The target is an Apple domain-containing protein from Gammaproteobacteria, and the sequence used may be just one domain of it. The site is a surface of beta strands and nearby loops, bordered by a helix.

Target sequence: MFKLNSLIALFAFSIFAVEADTLNFEMKEDISLSGKIATVKTSSKYKSVAGCAALCESKNSCAAFVLNTKAGSCSILKTVTKESTKKGSTSGIKS

Starting design, a 91-residue minibinder: SEDDVEVEFRLLGQKLELDKNKARPFRAIKRRFEAERKGIHTKSALKKIAADLTAKVKKEIAASGASAEVKKLTTAALEILQQLVENYDEQ

Here is the predicted structure of the unmutated complex.
């Protein structure tokens, strides 16, 4: 427990800190999502996975988000109908 | 810019909240897309129009003396258009 648990806790904390804003999402790297878009936001607050996920989490009607780093945009989706490969996009589907 | 500007793309059923630096180039691209659309409502046709416009605008900015920032913002606007058209619901 002592040494191994401390290392596991440290790594878990680091991994968990990166994933803390995405706990309720199935995360998908280099994937974009098709579906009914509720909104697209480009302000700096939403240009990160954490910010985009938090926006989706704040909305009961959000089923998923797409962060497109080429566009600097956070898309909030009401439905998900298709997944597609898109380098530079990170998506999260509410689980 | 911290001030988001609402951009409505009623034809595609979308309401966007864009910062000022992206809103201006996006509106320019939206106007060109709408001029090419001419009453077309099928997803496949709209995707072709958006793809053709994207190729044309990329060629224009590559040949221009525009700054790297203007080219980046124009490319971002084209990405947003393509995403909206890809998610267009004909029904």
């Amino acid at each position: 427990m002592f040494k191994l648990n401390s290392l596991i806790a440290l790594f878990a904390f680091s991994i968990f800190a990166v994933e803390a804003d995405t706990l309720n999402f199935e995360m998908k790297e280099d994937i974009s999502l098709s579906g009914k878009i509720a909104t697209v936001k480009t302000s700096s607050k939403y240009k990160s996975v954490a910010g985009c996920a938090a926006l989706c989490e704040s909305k009961n009607s959000c089923a998923a988000f797409v962060l497109n780093t080429k566009a600097g945009s956070c898309s909030i989706l009401k439905t998900v109908t298709k997944e597609s490969t898109k380098k530079g996009s990170t998506s999260g589907i509410k689980s | 810019s911290e001030d988001d500007v609402e951009v409505e793309f009623r034809l595609l059923g979308q309401k966007l909240e864009l910062d000022k630096n992206k809103a201006r180039p996006f509106r320019a691209i939206k106007r060109r897309f709408e001029a090419e659309r001419k009453g077309i409502h099928t997803k496949s046709a709209l995707k072709k129009i958006a793809a053709d416009l994207t190729a044309k605008v990329k060629k224009e900015i590559a040949a221009s003396g525009a700054s790297a920032e203007v080219k980046k913002l124009t490319t971002a606007a084209l990405e947003i258009l393509q995403q909206l058209v890809e998610n267009y619901d004909e029904q």

The binder's second strand pairs with the target strand around Val40, while its third helix lies across target residues Ser34, Ile37, Asn68 and Ala71. All structures and effects on binding are computed from predicted interfaces, and none is measured. Each variant is built on and compared with the working design, the best so far.

## Variant 1: E17D

E17D is predicted to strengthen binding. On the binder's second strand, Asp17 keeps the backbone hydrogen bonds to target Val40 and Thr42 and the salt bridge to Lys41, giving up only Glu17's packing against that lysine. The shorter side chain may hold the charge in place with less flexibility to lose. E17D enters the working design.

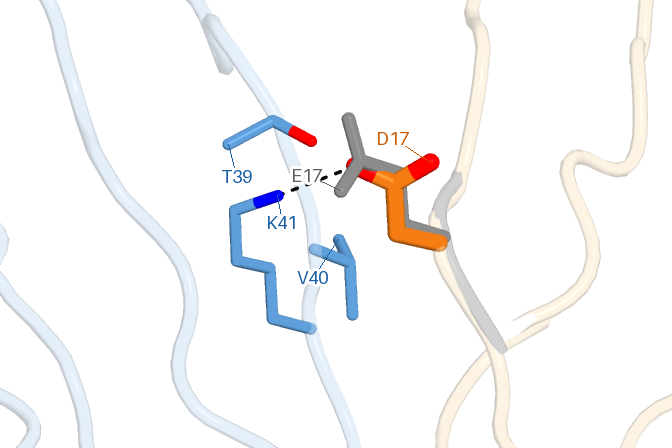
E17D beside target Thr39, Val40 and Lys41, with the old side chain gray, the new one orange and target residues blue. Throughout, dashed lines are the polar contacts of just the one model drawn; some don't hold up in repeat predictions, and the text doesn't count them.

## Variant 2: A76G and E79D

The A76G and E79D variant is expected to bind far less tightly, and has no reliable placement on the target. In the working design's third helix, Ala76 rests on target Ala71, while Glu79 hydrogen-bonds to Asn68 and forms a salt bridge with Lys86. Glycine may loosen the helix and aspartate may fall short of these partners, but their effects cannot be separated.

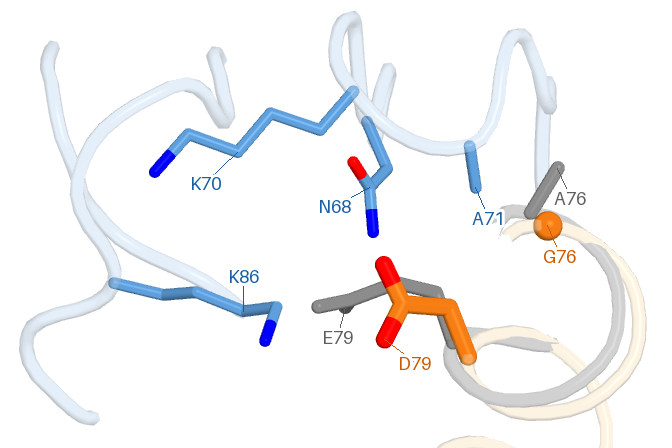
A76G and E79D with target Asn68, Lys70, Ala71 and Lys86.

## Variant 3: Q83H

With Q83H in place, predicted engagement is far worse. Gln83, further along the same helix, hydrogen-bonds to target Ser75. The histidine variant does not dock convincingly, perhaps because a rigid ring fits poorly where a flexible chain lay.

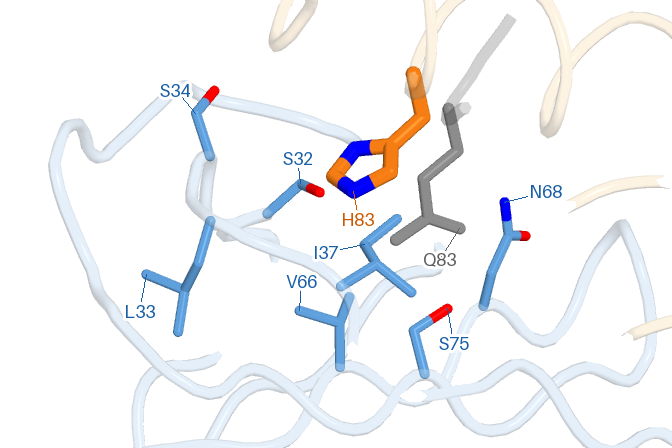
Q83H laid onto the earlier design's pose, near target Ile37, Asn68 and Ser75.

## Variant 4: A76W

Following A76W, the modelled complex shows severely impaired binding and no dependable arrangement. Binder Ala76 meets the target loop at Ala71 with only a methyl group, and a bulky indole probably crowds that close approach.

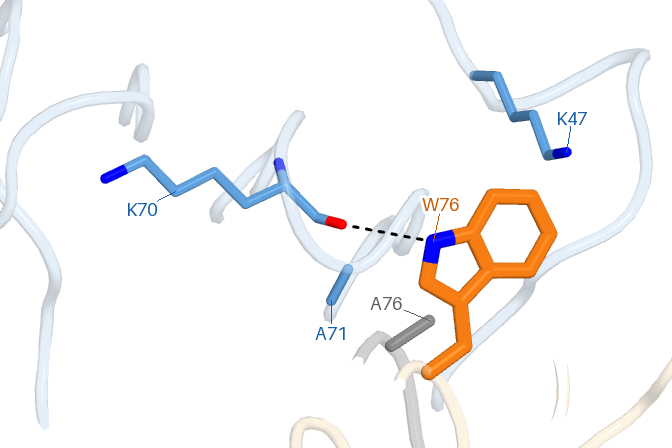
A76W near target Lys47, Lys70 and Ala71.

## Variant 5: Q83G

Once Q83G is in the sequence, predicted affinity is much lower, and the binder's position becomes uncertain. Glycine removes the side chain that reached target Ser75, which may leave a gap as well as a less stable helix.

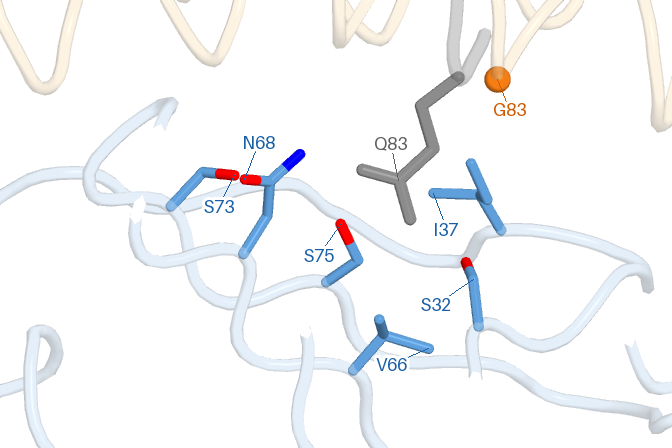
Q83G laid onto the earlier design's pose, near target Ile37, Asn68 and Ser75.

## Variant 6: L18T

L18T is predicted to strongly disfavor complex formation, leaving no trustworthy binding geometry. Leu18, on the pairing strand, lies against target Thr42. Threonine suits strands, but is plausibly too small to supply the same nonpolar surface.

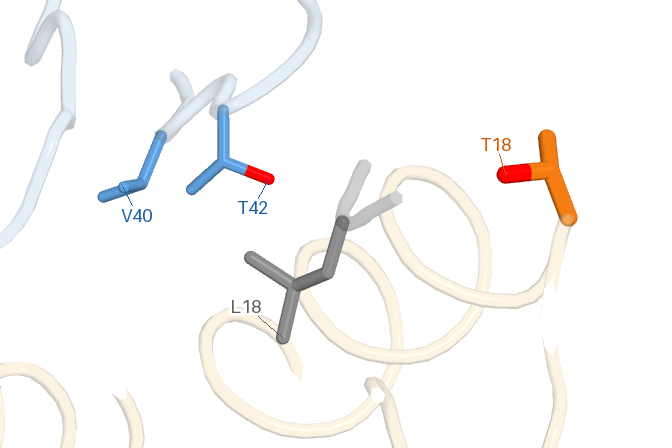
L18T laid onto the earlier design's pose, beside target Val40 and Thr42.

## Variant 7: K22E and E79W

Together, K22E and E79W are predicted to weaken binding. In the binder's first helix, Glu22 turns a like-charge approach to target Lys47 into a salt bridge and hydrogen-bonds to Thr42, although binder Asp19 loses a hydrogen bond to that threonine. Trp79 still lies against target Lys70 and Ala71 but gives up the polar links to Asn68 and Lys86. The losses may outweigh the new charge pair; neither replacement is tested alone.

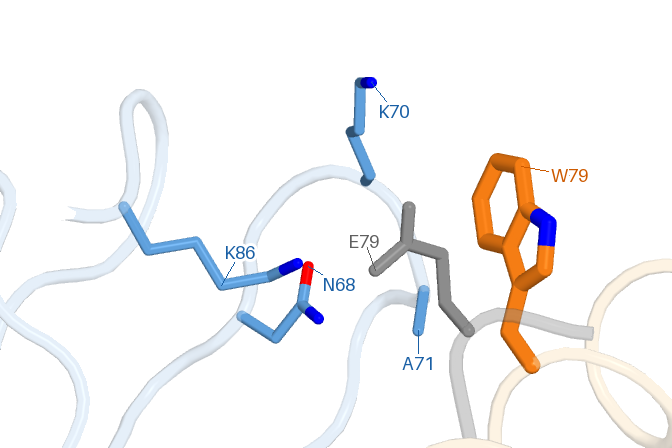
E79W with target Asn68, Lys70, Ala71 and Lys86.

## Variant 8: A76N

The A76N variant is computed to bind much less tightly, with no settled pose. Asparagine puts a polar amide against the methyl of target Ala71 and favors helices less than alanine does. Either could contribute.

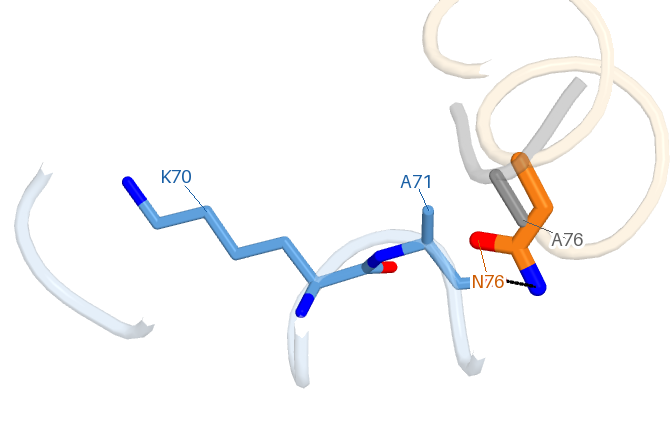
A76N beside target Lys70 and Ala71.

## Variant 9: K15Y and E86D

With K15Y and E86D, modelled engagement is far worse and docking is unreliable. Binder Lys15, on the pairing strand, only grazes target Ala38, Thr39 and Val40, and binder Glu86, in the third helix, only brushes Ser34 and Lys82. Such light contacts do not explain the loss or single out either replacement.

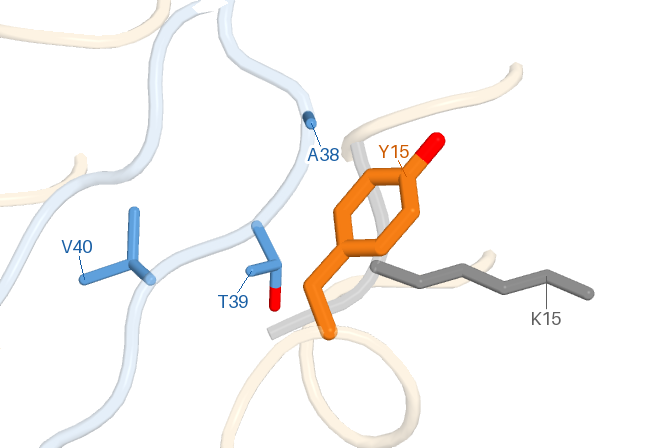
K15Y beside target Ala38, Thr39 and Val40.

## Variant 10: D4Q

Following D4Q, predicted binding drops sharply and the complex is poorly defined. Asp4, on the binder's first strand, makes only marginal contact with target Ser43. Losing a negative charge near a lysine-rich surface may matter, but the contacts give no clear cause.

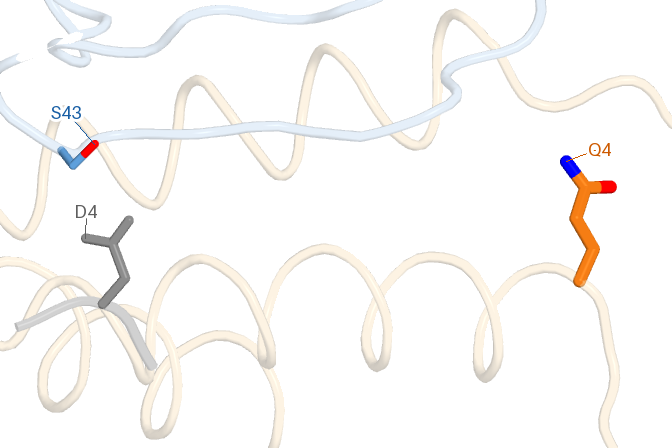
D4Q laid onto the earlier design's pose, near target Ser43.

## Variant 11: E79Y

Once E79Y is introduced, expected affinity is far lower, and no credible pose emerges. Tyrosine cannot reproduce Glu79's salt bridge to target Lys86 and may not suit Asn68. The contacts leave open why the earlier Trp79 variant, which also carried K22E, stayed docked.

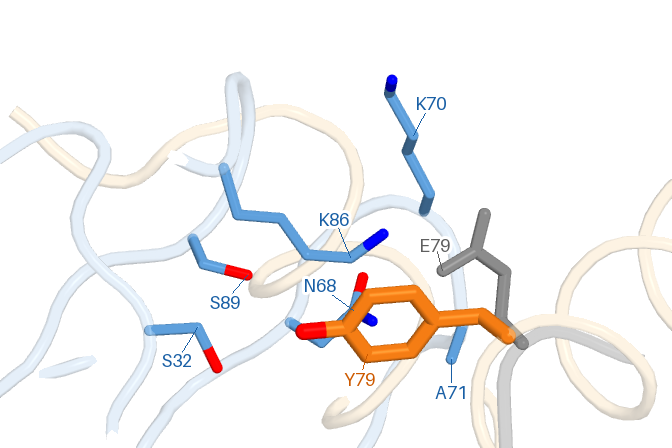
E79Y laid onto the earlier design's pose, near target Asn68, Lys70, Ala71 and Lys86.

## Variant 12: T75E and Q83M

T75E with Q83M is predicted to favor complex formation. Binder position 75, in the third helix, has no persistent target contact before or after. Met83 trades the hydrogen bond to target Ser75 for packing on Val40, so that bond is dispensable in this combination. Given the histidine and glycine results, a long, flexible side chain may be what position 83 needs, though Glu75 could also contribute indirectly. Both replacements are carried forward.

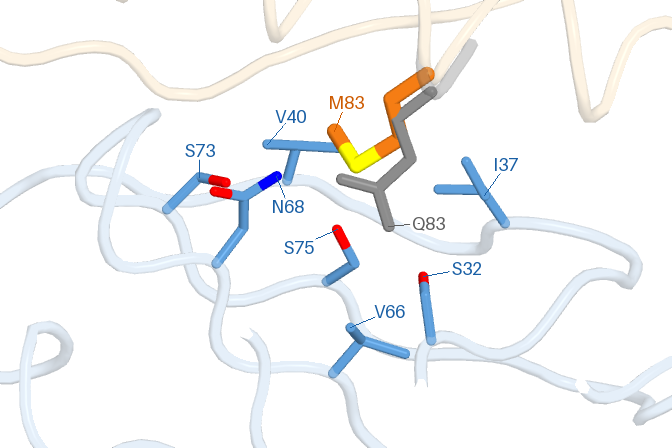
Q83M among target residues including Ile37, Val40 and Ser75.

## Variant 13: L18Y and A76E

L18Y and A76E together are predicted to weaken binding. Tyr18 still meets target Thr42 and Glu76 still meets Ala71, where binder Ile80 now packs too. However, binder Asp19 loses a hydrogen bond to Thr42, and Lys22 no longer rests on it. The larger side chains may shift the fit, but neither can be blamed alone.

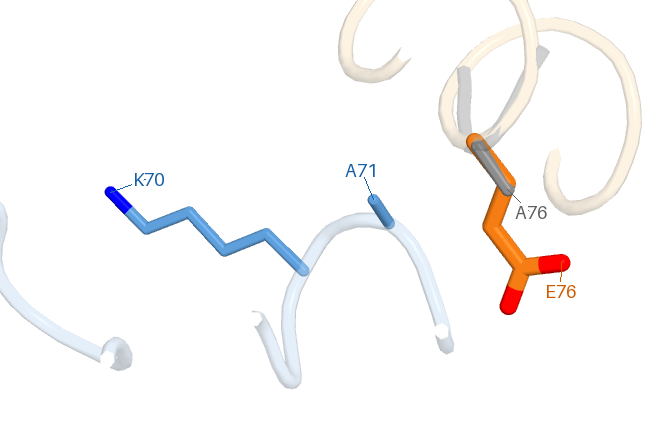
A76E beside target Lys70 and Ala71.

## Variant 14: Q14L

The Q14L variant is expected to bind more tightly. On the pairing strand, Gln14 packs on target Ile37 and hydrogen-bonds to its backbone. Leucine keeps only the packing, and is probably a better match for that hydrophobic side chain. Elsewhere, binder Lys22 gains a hydrogen bond to the backbone of target Ala71, while binder Asp4 loses one to Ser43. Q14L joins the working design.

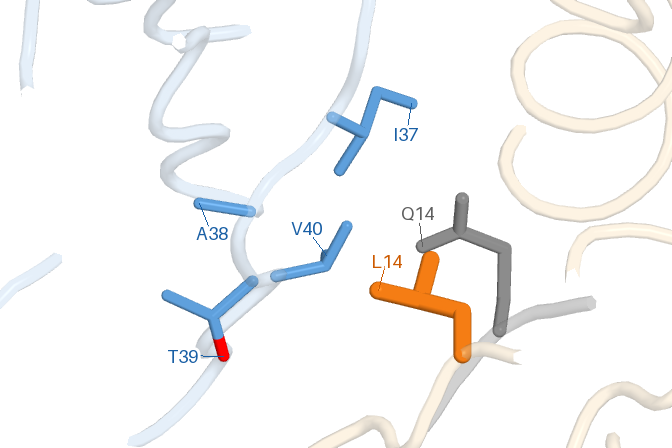
Q14L with target Ile37, Ala38, Thr39 and Val40.

## Variant 15: E79Q

With E79Q in place, computed engagement is far worse. Glutamine keeps the hydrogen bond to target Asn68 but loses the salt bridges Glu79 now makes to Lys70 and Lys86, along with its packing. Binder Lys22 also releases target Ala71, and a new salt bridge from binder Asp19 to Lys47 does not compensate. Because glutamine is nearly the same size as glutamate, this points to the importance of the charge.

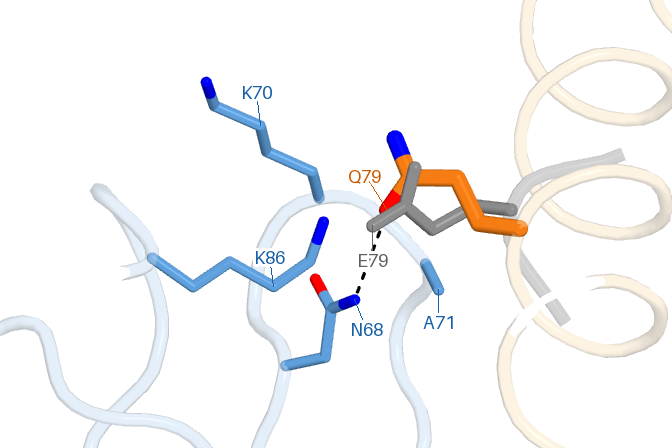
E79Q with target Asn68, Lys70, Ala71 and Lys86.

## Variant 16: E75K and L84F

Following E75K and L84F, modelled binding is greatly impaired, with no well-defined complex. In the third helix, Glu75 has no lasting target contact and Leu84 just skims target Ile37 and Val40. Added positive charge may be unwelcome near the target's lysines, or the ring may crowd the interface; the two remain entangled.

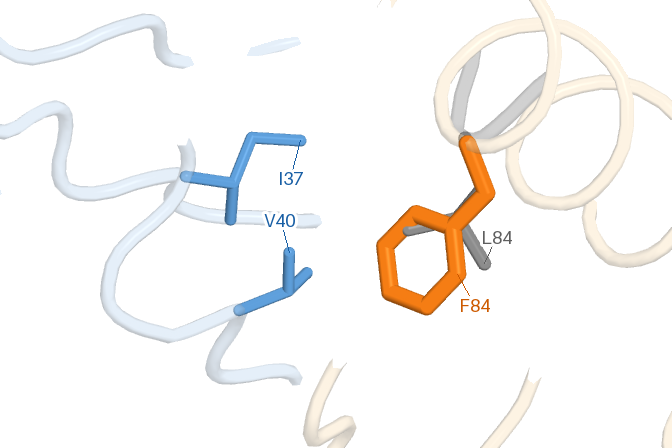
L84F near target Ile37 and Val40.

## Variant 17: K58R and I80V

Once K58R and I80V are in the sequence, predicted affinity is much lower. Arg58, in the second helix, retains the like-charge approach to target Lys70. In the third helix, Ile80 lightly touches target Thr42 and Ala71, whereas Val80 lightly touches Ala71 and Ser73. Binder Asp19 and Lys22 lose hydrogen bonds, and Glu79 stops packing on target Asn68. This suggests a shifted fit, which cannot be assigned to one replacement.

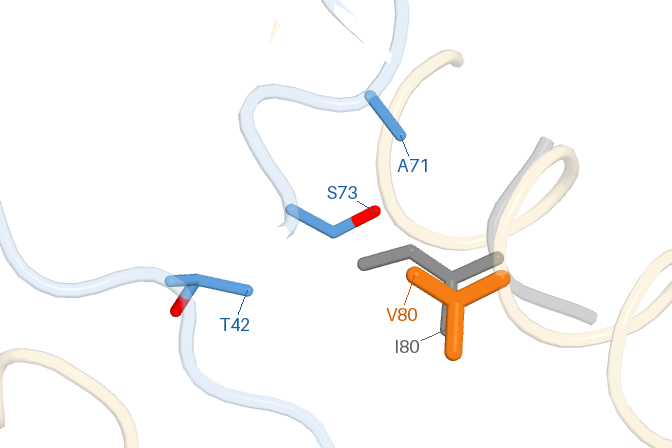
I80V with target Thr42, Ala71 and Ser73.

## The final design

Variant 14 is the best overall, combining Q14L, E17D, T75E and Q83M. Its interface is modelled with confidence, and it is predicted to bind far better than the starting design.

Final sequence: SEDDVEVEFRLLGLKLDLDKNKARPFRAIKRRFEAERKGIHTKSALKKIAADLTAKVKKEIAASGASAEVKKLTEAALEILQMLVENYDEQ

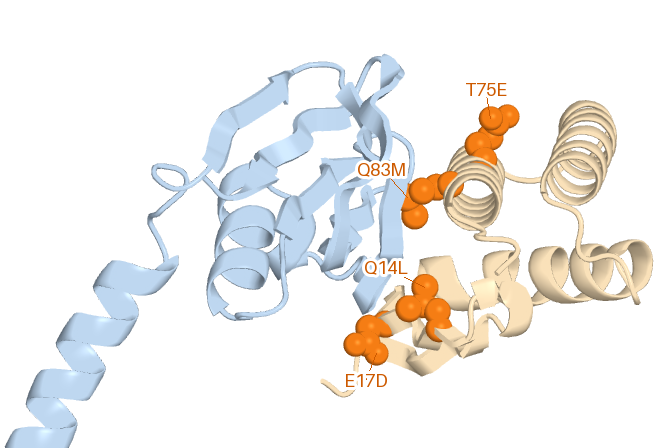
The final complex, with the target pale blue, the binder pale orange and side chains that differ from the start as orange spheres.

## What the target wants

The predictions favor a binder strand paired with target Val40 and Thr42, with a short acid at binder position 17 for Lys41 and with Leu18 and Asp19 against Thr42. They favor nonpolar side chains over target Ile37 and Val40, supplied by binder Leu14, Leu16 and Met83, the last tested only alongside Glu75. On the binder's third helix, they favor a small alanine at 76 against target Ala71 and a glutamate at 79 reaching Asn68, Lys70 and Lys86.

They argue against removing the charge at binder position 79, enlarging Ala76, shrinking Leu18, or placing glycine or histidine at 83. Even lightly contacting residues such as binder Asp4 deserve caution, and a new salt bridge does not ensure better predicted binding when established contacts are lost.